The target was an XRE family transcriptional regulator from Nostocaceae.

Target sequence: MSNKHLLKVKRIHPKEFKLKHGLSVSEIHELSDYPPETLKHWLADEHSSRYQQPKESVLNHFGLLDLYLSAF

Starting antibody Fv, numbered sequentially along each chain: VH: QVQLQQSGAEVKKPGESLKISCKGSGYTSTYEGFGWVRQMPGKGLEWMGIIYPNASFIRYSPSFQGQVTISADKSISTAYMQWSSLKASDTAMYYCARGGLTLSGGDVGTVTFGIHIWGQGTMVTVSS VL: DIQMTQSPSTLSASVGDRVTITCRASQSDGNGVAWYQQKPGKAPKLLIYQASKLASGVPSRFSGSESGTEFTLTISSLQPDDFATYYCQQKVGKRTTFGQGTKLEIK

All structures and effects on binding described here were a model's predictions, and none was measured.

The first variant combined heavy-chain G109F and G114S in CDR-H3. The starting design, which served as the initial reference, could not be placed reliably on the target, so neither glycine had known partners. The variant was predicted to bind on par with the reference. Its placement was also uncertain, and it was not kept.

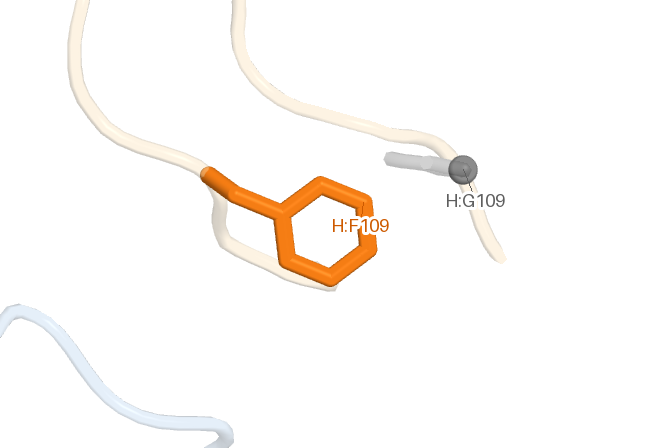
Heavy-chain G109F, with the old side chain in gray overlaid on the new in orange; target residues, otherwise blue, are too distant to appear. These views use one predicted model apiece and draw its polar contacts as dashes; the text follows the consensus of the predictions, so the two can differ.

Heavy-chain Y52T in CDR-H2 was tried with light-chain K91R and K94R in CDR-L3. Predicted binding was reduced. The mutations removed an aromatic ring and conserved both positive charges, but without a dependable structure the cause remained open.

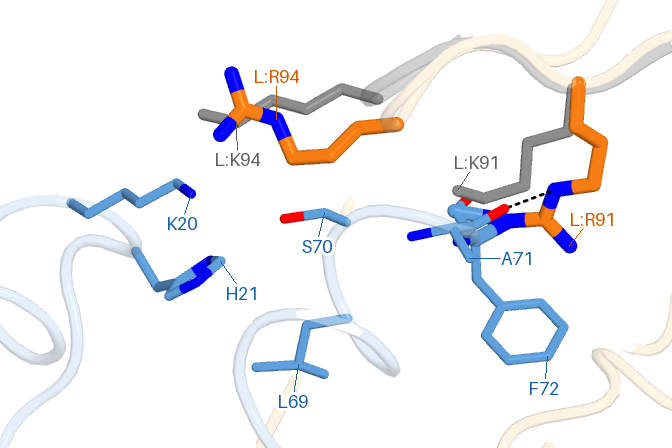
Light-chain K91R and K94R, overlaid near target K20, H21 and L69 to F72.

Heavy-chain Y31W in CDR-H1 came with D107N and G109F in CDR-H3. The calculations indicated that this set was neutral toward complex formation. More aromatic surface and the loss of a negative charge still yielded no settled binding mode.

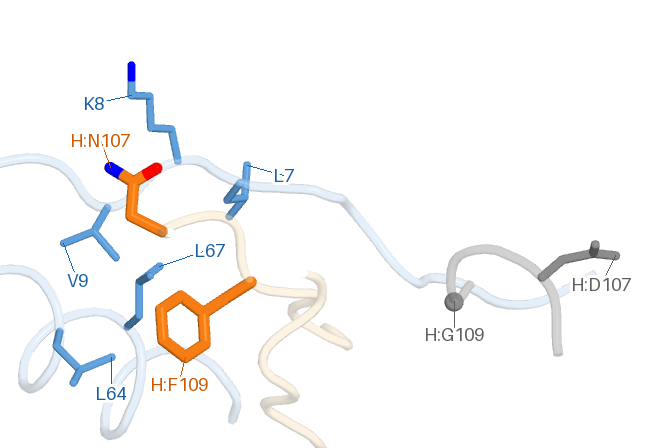
Heavy-chain G109F and D107N, overlaid near target L7, K8, V9, L64 and L67.

Heavy-chain F57Y added a hydroxyl in CDR-H2, while light-chain K91E reversed a charge. In the model, the pair seemed to hurt. No trustworthy contacts were available to explain why.

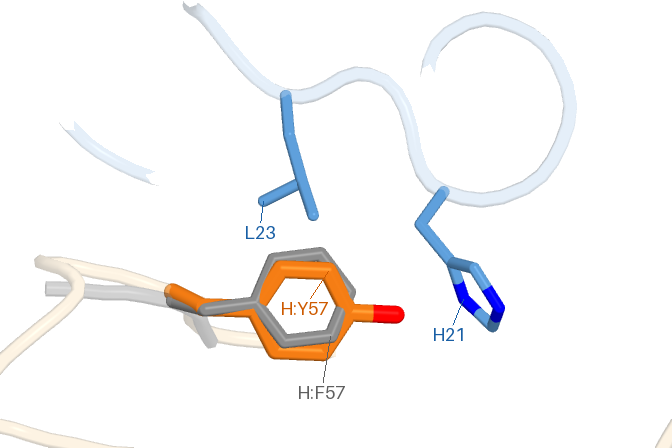
Heavy-chain F57Y, overlaid near target H21 and L23.

Heavy-chain Y31H and Y52W exchanged two tyrosines for other aromatic residues. Following these mutations, computed binding was essentially unaltered. The antibody's position stayed unresolved.

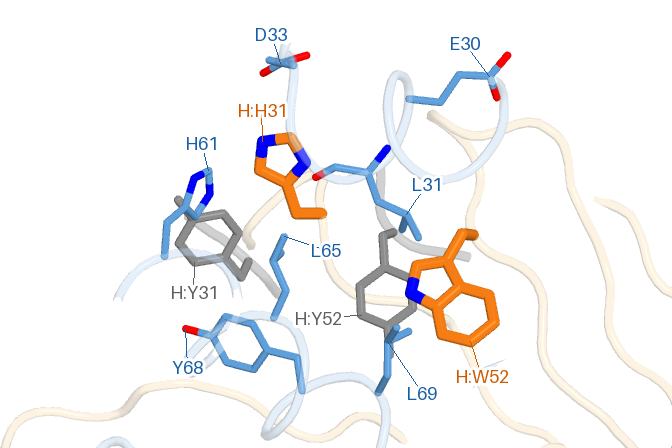
Heavy-chain Y31H and Y52W among target E30, L31, D33, H61, L65, Y68 and L69.

Heavy-chain Y31W returned, now with G99L and F113T in CDR-H3. This variant was expected to bind more weakly than the reference. Y31W had already appeared in a neutral combination, which cast some suspicion on its companions, although no reliable structure supported that reading.

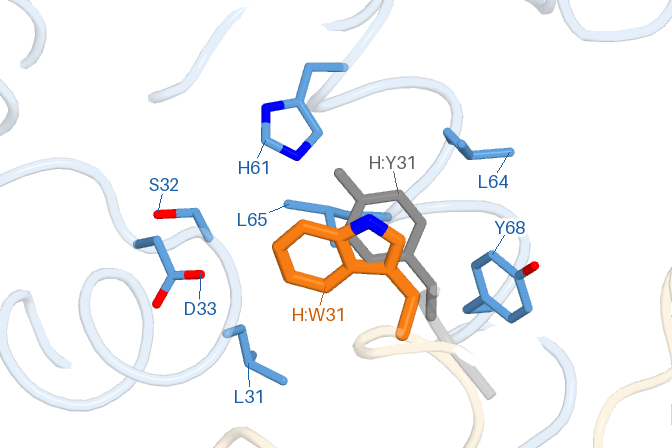
Heavy-chain Y31W beside target L31 to D33, H61, L64, L65 and Y68.

Heavy-chain G114T and light-chain T96Y enlarged a residue in each CDR3. Modelled binding was, tentatively, reduced. The complex remained too uncertain to interpret, and the starting design was still the reference.

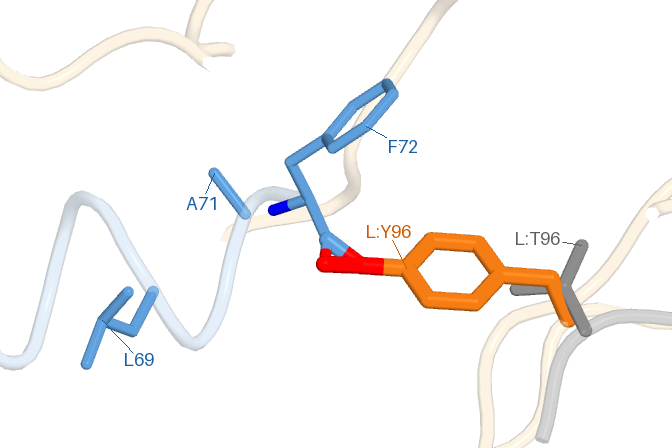
Light-chain T96Y, overlaid near target L69, A71 and F72.

Heavy-chain F113L and H116L replaced two CDR-H3 rings, neither with assignable contacts. The calculations indicated that the pair favored complex formation, and the variant became the reference. A defined binding mode now emerged, with heavy-chain L113 against target L67 and heavy-chain L116 lacking a persistent partner. Leucine plausibly suited this nonpolar stretch of target helix, but neither mutation was tested alone.

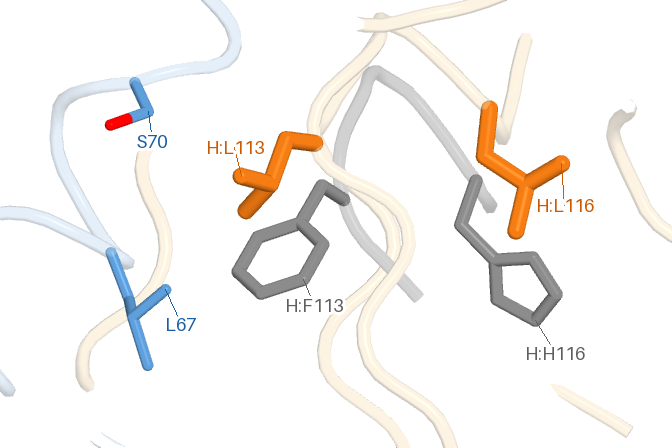
Heavy-chain F113L and H116L with target L67 and S70.

Heavy-chain L101F altered a CDR-H3 residue that rested on target Y68. Alongside it, light-chain K94R altered one that touched target G22 and formed a salt bridge with target E27. The change seemed to do little to predicted binding and was not kept. The phenylalanine spread across target L64, L67 and Y68, and the arginine kept the salt bridge while adding a hydrogen bond to the target G22 backbone. Heavy-chain R59, however, lost its hydrogen bond to the target F72 backbone, so gains and losses may have cancelled.

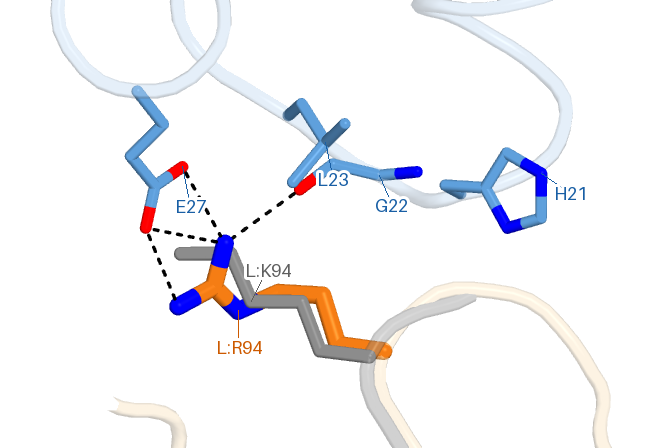
Light-chain K94R with target H21, G22, L23 and E27.

Heavy-chain P53T removed a CDR-H2 proline that had no stable contact, and I115P put a proline in CDR-H3 where isoleucine had lain against target A71 and F72. Following these mutations, predicted binding was enhanced, and both were carried forward. Heavy-chain T53 only grazed target Y68, and the new proline had no lasting partner, but the antibody shifted. Heavy-chain Y31 now met target L64, while target Y68 gained packing from heavy-chain Y52 and a hydrogen bond from the heavy-chain E32 backbone. Some earlier contacts with target Y68 and F72 disappeared. Because proline restricts the backbone, the benefit probably came from reshaped loops.

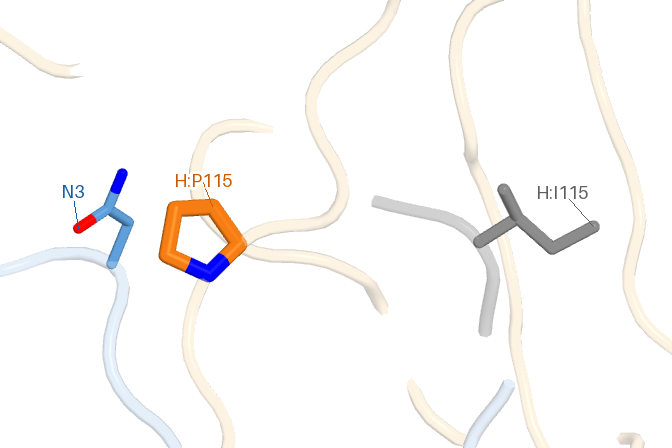
Heavy-chain I115P, overlaid near target N3.

Heavy-chain G33I enlarged a CDR-H1 glycine that brushed target Y68 and F72, and heavy-chain Y52R replaced a ring seated against target Y68, L69 and F72. The variant was predicted to bind more weakly than the reference and was set aside. The isoleucine pressed on target Y68 and F72, and the arginine bonded to the backbone of target E30 and L31 and formed a salt bridge with target D33. Yet the antibody moved, breaking the hydrogen bonds from heavy-chain E32 and N54 to target Y68. The new polar contacts apparently did not repay the disruption around that tyrosine.

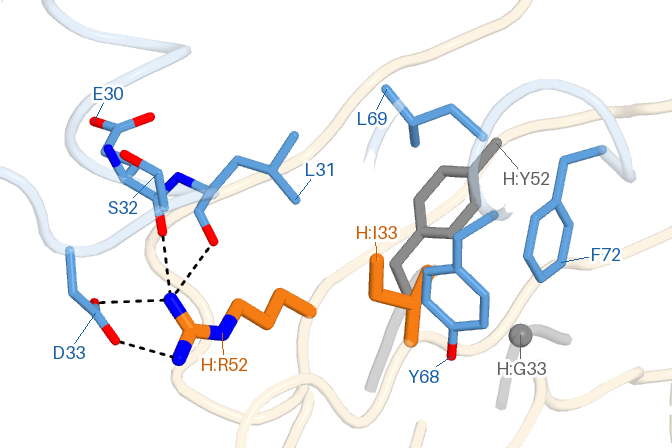
Heavy-chain Y52R and G33I with target E30 to D33, Y68, L69 and F72.

Heavy-chain N54R and A55R in CDR-H2 were combined with L101F. The asparagine had touched and hydrogen-bonded to target Y68, the alanine had contacted target L31, and the leucine had lain on target L67 and Y68. Computed binding improved, making this the new reference. Heavy-chain R54 held target Y68 through packing and a backbone hydrogen bond. Heavy-chain R55 retained target L31, bonded to the target E30 backbone and paired with target D33, while heavy-chain F101 extended to target L64. Since L101F had earlier been part of a neutral variant, charge pairing by R55 was an attractive explanation, though its contribution was not isolated.

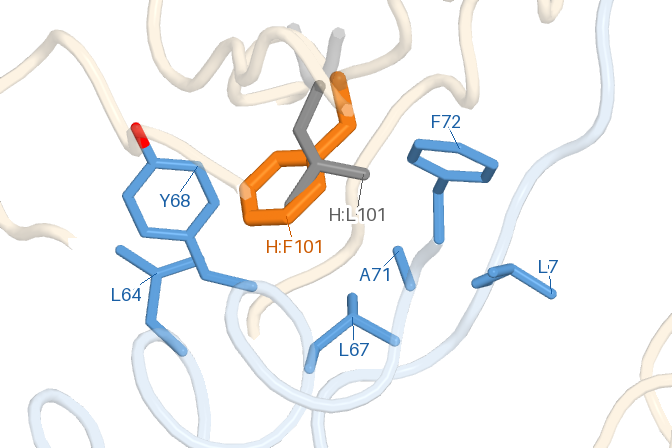
Heavy-chain L101F among target L7, L64, L67, Y68, A71 and F72.

The next variant carried heavy-chain R54H and F57G with light-chain G93L. The arginine had engaged target Y68, the phenylalanine had covered target L23, E27, E30, L31 and L69, and the glycine had skimmed target K20 and H21. The calculations indicated that the set strongly disfavored complex formation, and it was dropped. The histidine preserved the contacts with target Y68, and the leucine scarcely reached target H21. Heavy-chain G57, by contrast, left the whole patch without its partner, and nearby R59 lost a hydrogen bond to the target H21 backbone. Removing a ring that bridged several nonpolar side chains was the likeliest cause.

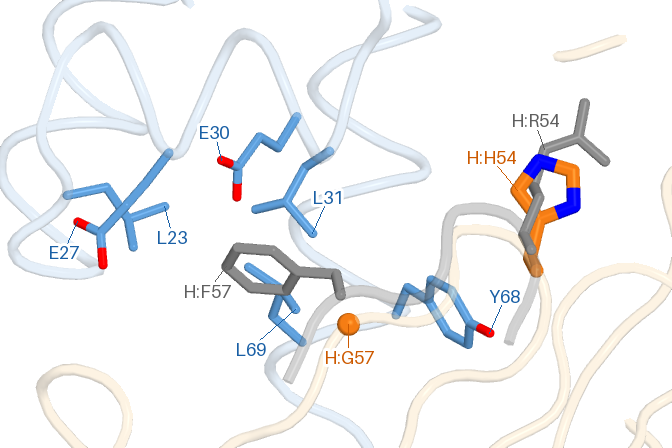
Heavy-chain F57G and R54H with target L23, E27, E30, L31, Y68 and L69.

In CDR-H1, heavy-chain Y27A trimmed a residue with no regular target contact, and E32D shortened one whose backbone bonded to target Y68. The pair seemed to make no real difference to predicted binding, so the reference stood. The hydrogen bond survived, as might be expected of a main-chain interaction, although heavy-chain F101 lost touch with target L64.

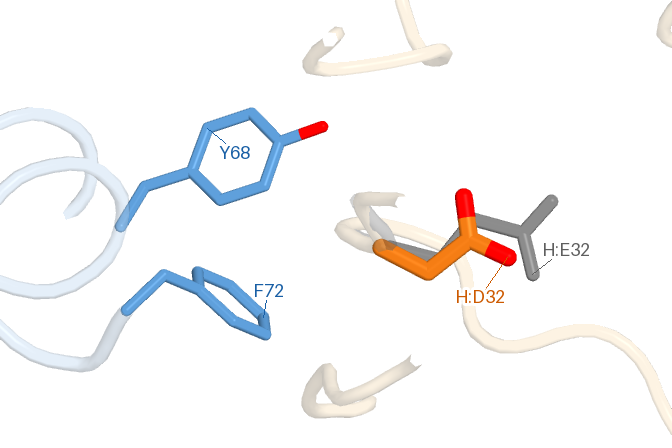
Heavy-chain E32D with target Y68 and F72.

Heavy-chain S29L and G33S also lay in CDR-H1, where the serine had no persistent partner and the glycine only grazed target Y68. Following these mutations, modelled binding was enhanced, and the variant became the reference. Neither new side chain added a contact, so local interactions did not explain the gain. Elsewhere, heavy-chain W47 and W118 closed on target F72, heavy-chain V111 moved from target L67 to V9, and contacts with target N3 and K4 were lost. An indirect adjustment of the fit was plausible.

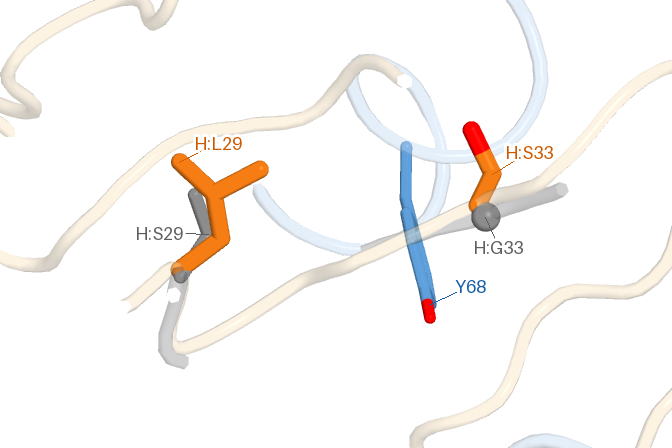
Heavy-chain G33S and S29L with target Y68.

Light-chain Y49D changed a framework residue without stable target contacts, and light-chain G93S changed one that lightly touched target K20, H21 and G22. The variant was expected to bind about as well as the reference and was not adopted. The serine hydrogen-bonded to target H21 and met target L69, but light-chain K94 lost its salt bridge with target E27, perhaps an even trade.

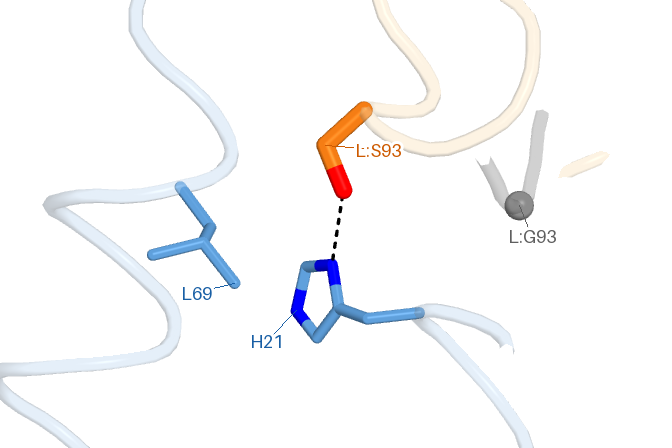
Light-chain G93S, overlaid near target H21 and L69.

The best design therefore carried heavy-chain S29L, G33S, P53T, N54R, A55R, L101F, F113L, I115P and H116L, with the light chain unchanged. It was predicted to bind far better than the starting design, through a confidently modelled interface.

Its sequence: VH: QVQLQQSGAEVKKPGESLKISCKGSGYTLTYESFGWVRQMPGKGLEWMGIIYTRRSFIRYSPSFQGQVTISADKSISTAYMQWSSLKASDTAMYYCARGGFTLSGGDVGTVTLGPLIWGQGTMVTVSS VL: DIQMTQSPSTLSASVGDRVTITCRASQSDGNGVAWYQQKPGKAPKLLIYQASKLASGVPSRFSGSESGTEFTLTISSLQPDDFATYYCQQKVGKRTTFGQGTKLEIK

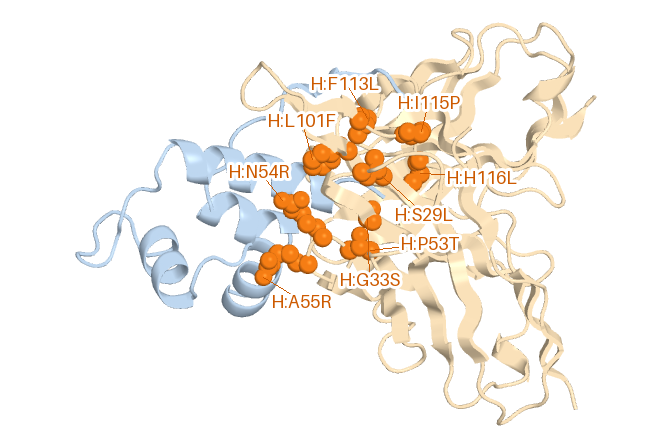
The final complex, with the target in pale blue, the antibody in pale orange and the mutated side chains as orange spheres.

Overall, the predictions favored a binder that surrounded the target's C-terminal stretch, L64 to F72, with aromatic and aliphatic side chains. Target Y68 was central, packed by heavy-chain Y31, Y52 and F101 and hydrogen-bonded by the backbone at heavy-chain positions 32, 53 and 54. Target F72 sat among the nonpolar heavy-chain residues V37, W47, I50, A97, L116 and W118. A large hydrophobic side chain at heavy-chain position 57, here phenylalanine, linked target L69 to the patch around target L23 and L31.

Around this core, the favored design met acidic residues with long, positive side chains: heavy-chain R55 for target D33, and heavy-chain R59 and light-chain K94 for target E27. Heavy-chain G109, V111 and L113 paired backbone to backbone with target V9, L7 and H5, suggesting that the shape of CDR-H3 mattered too.

Although mutations were always tested in groups, the predictions argued against stripping the ring from heavy-chain position 57 or 52, and against combining a bulky residue at heavy-chain position 33 with arginine at 52. Extra hydrogen bonds and salt bridges were no guarantee of better predicted binding when they came at the cost of existing contacts.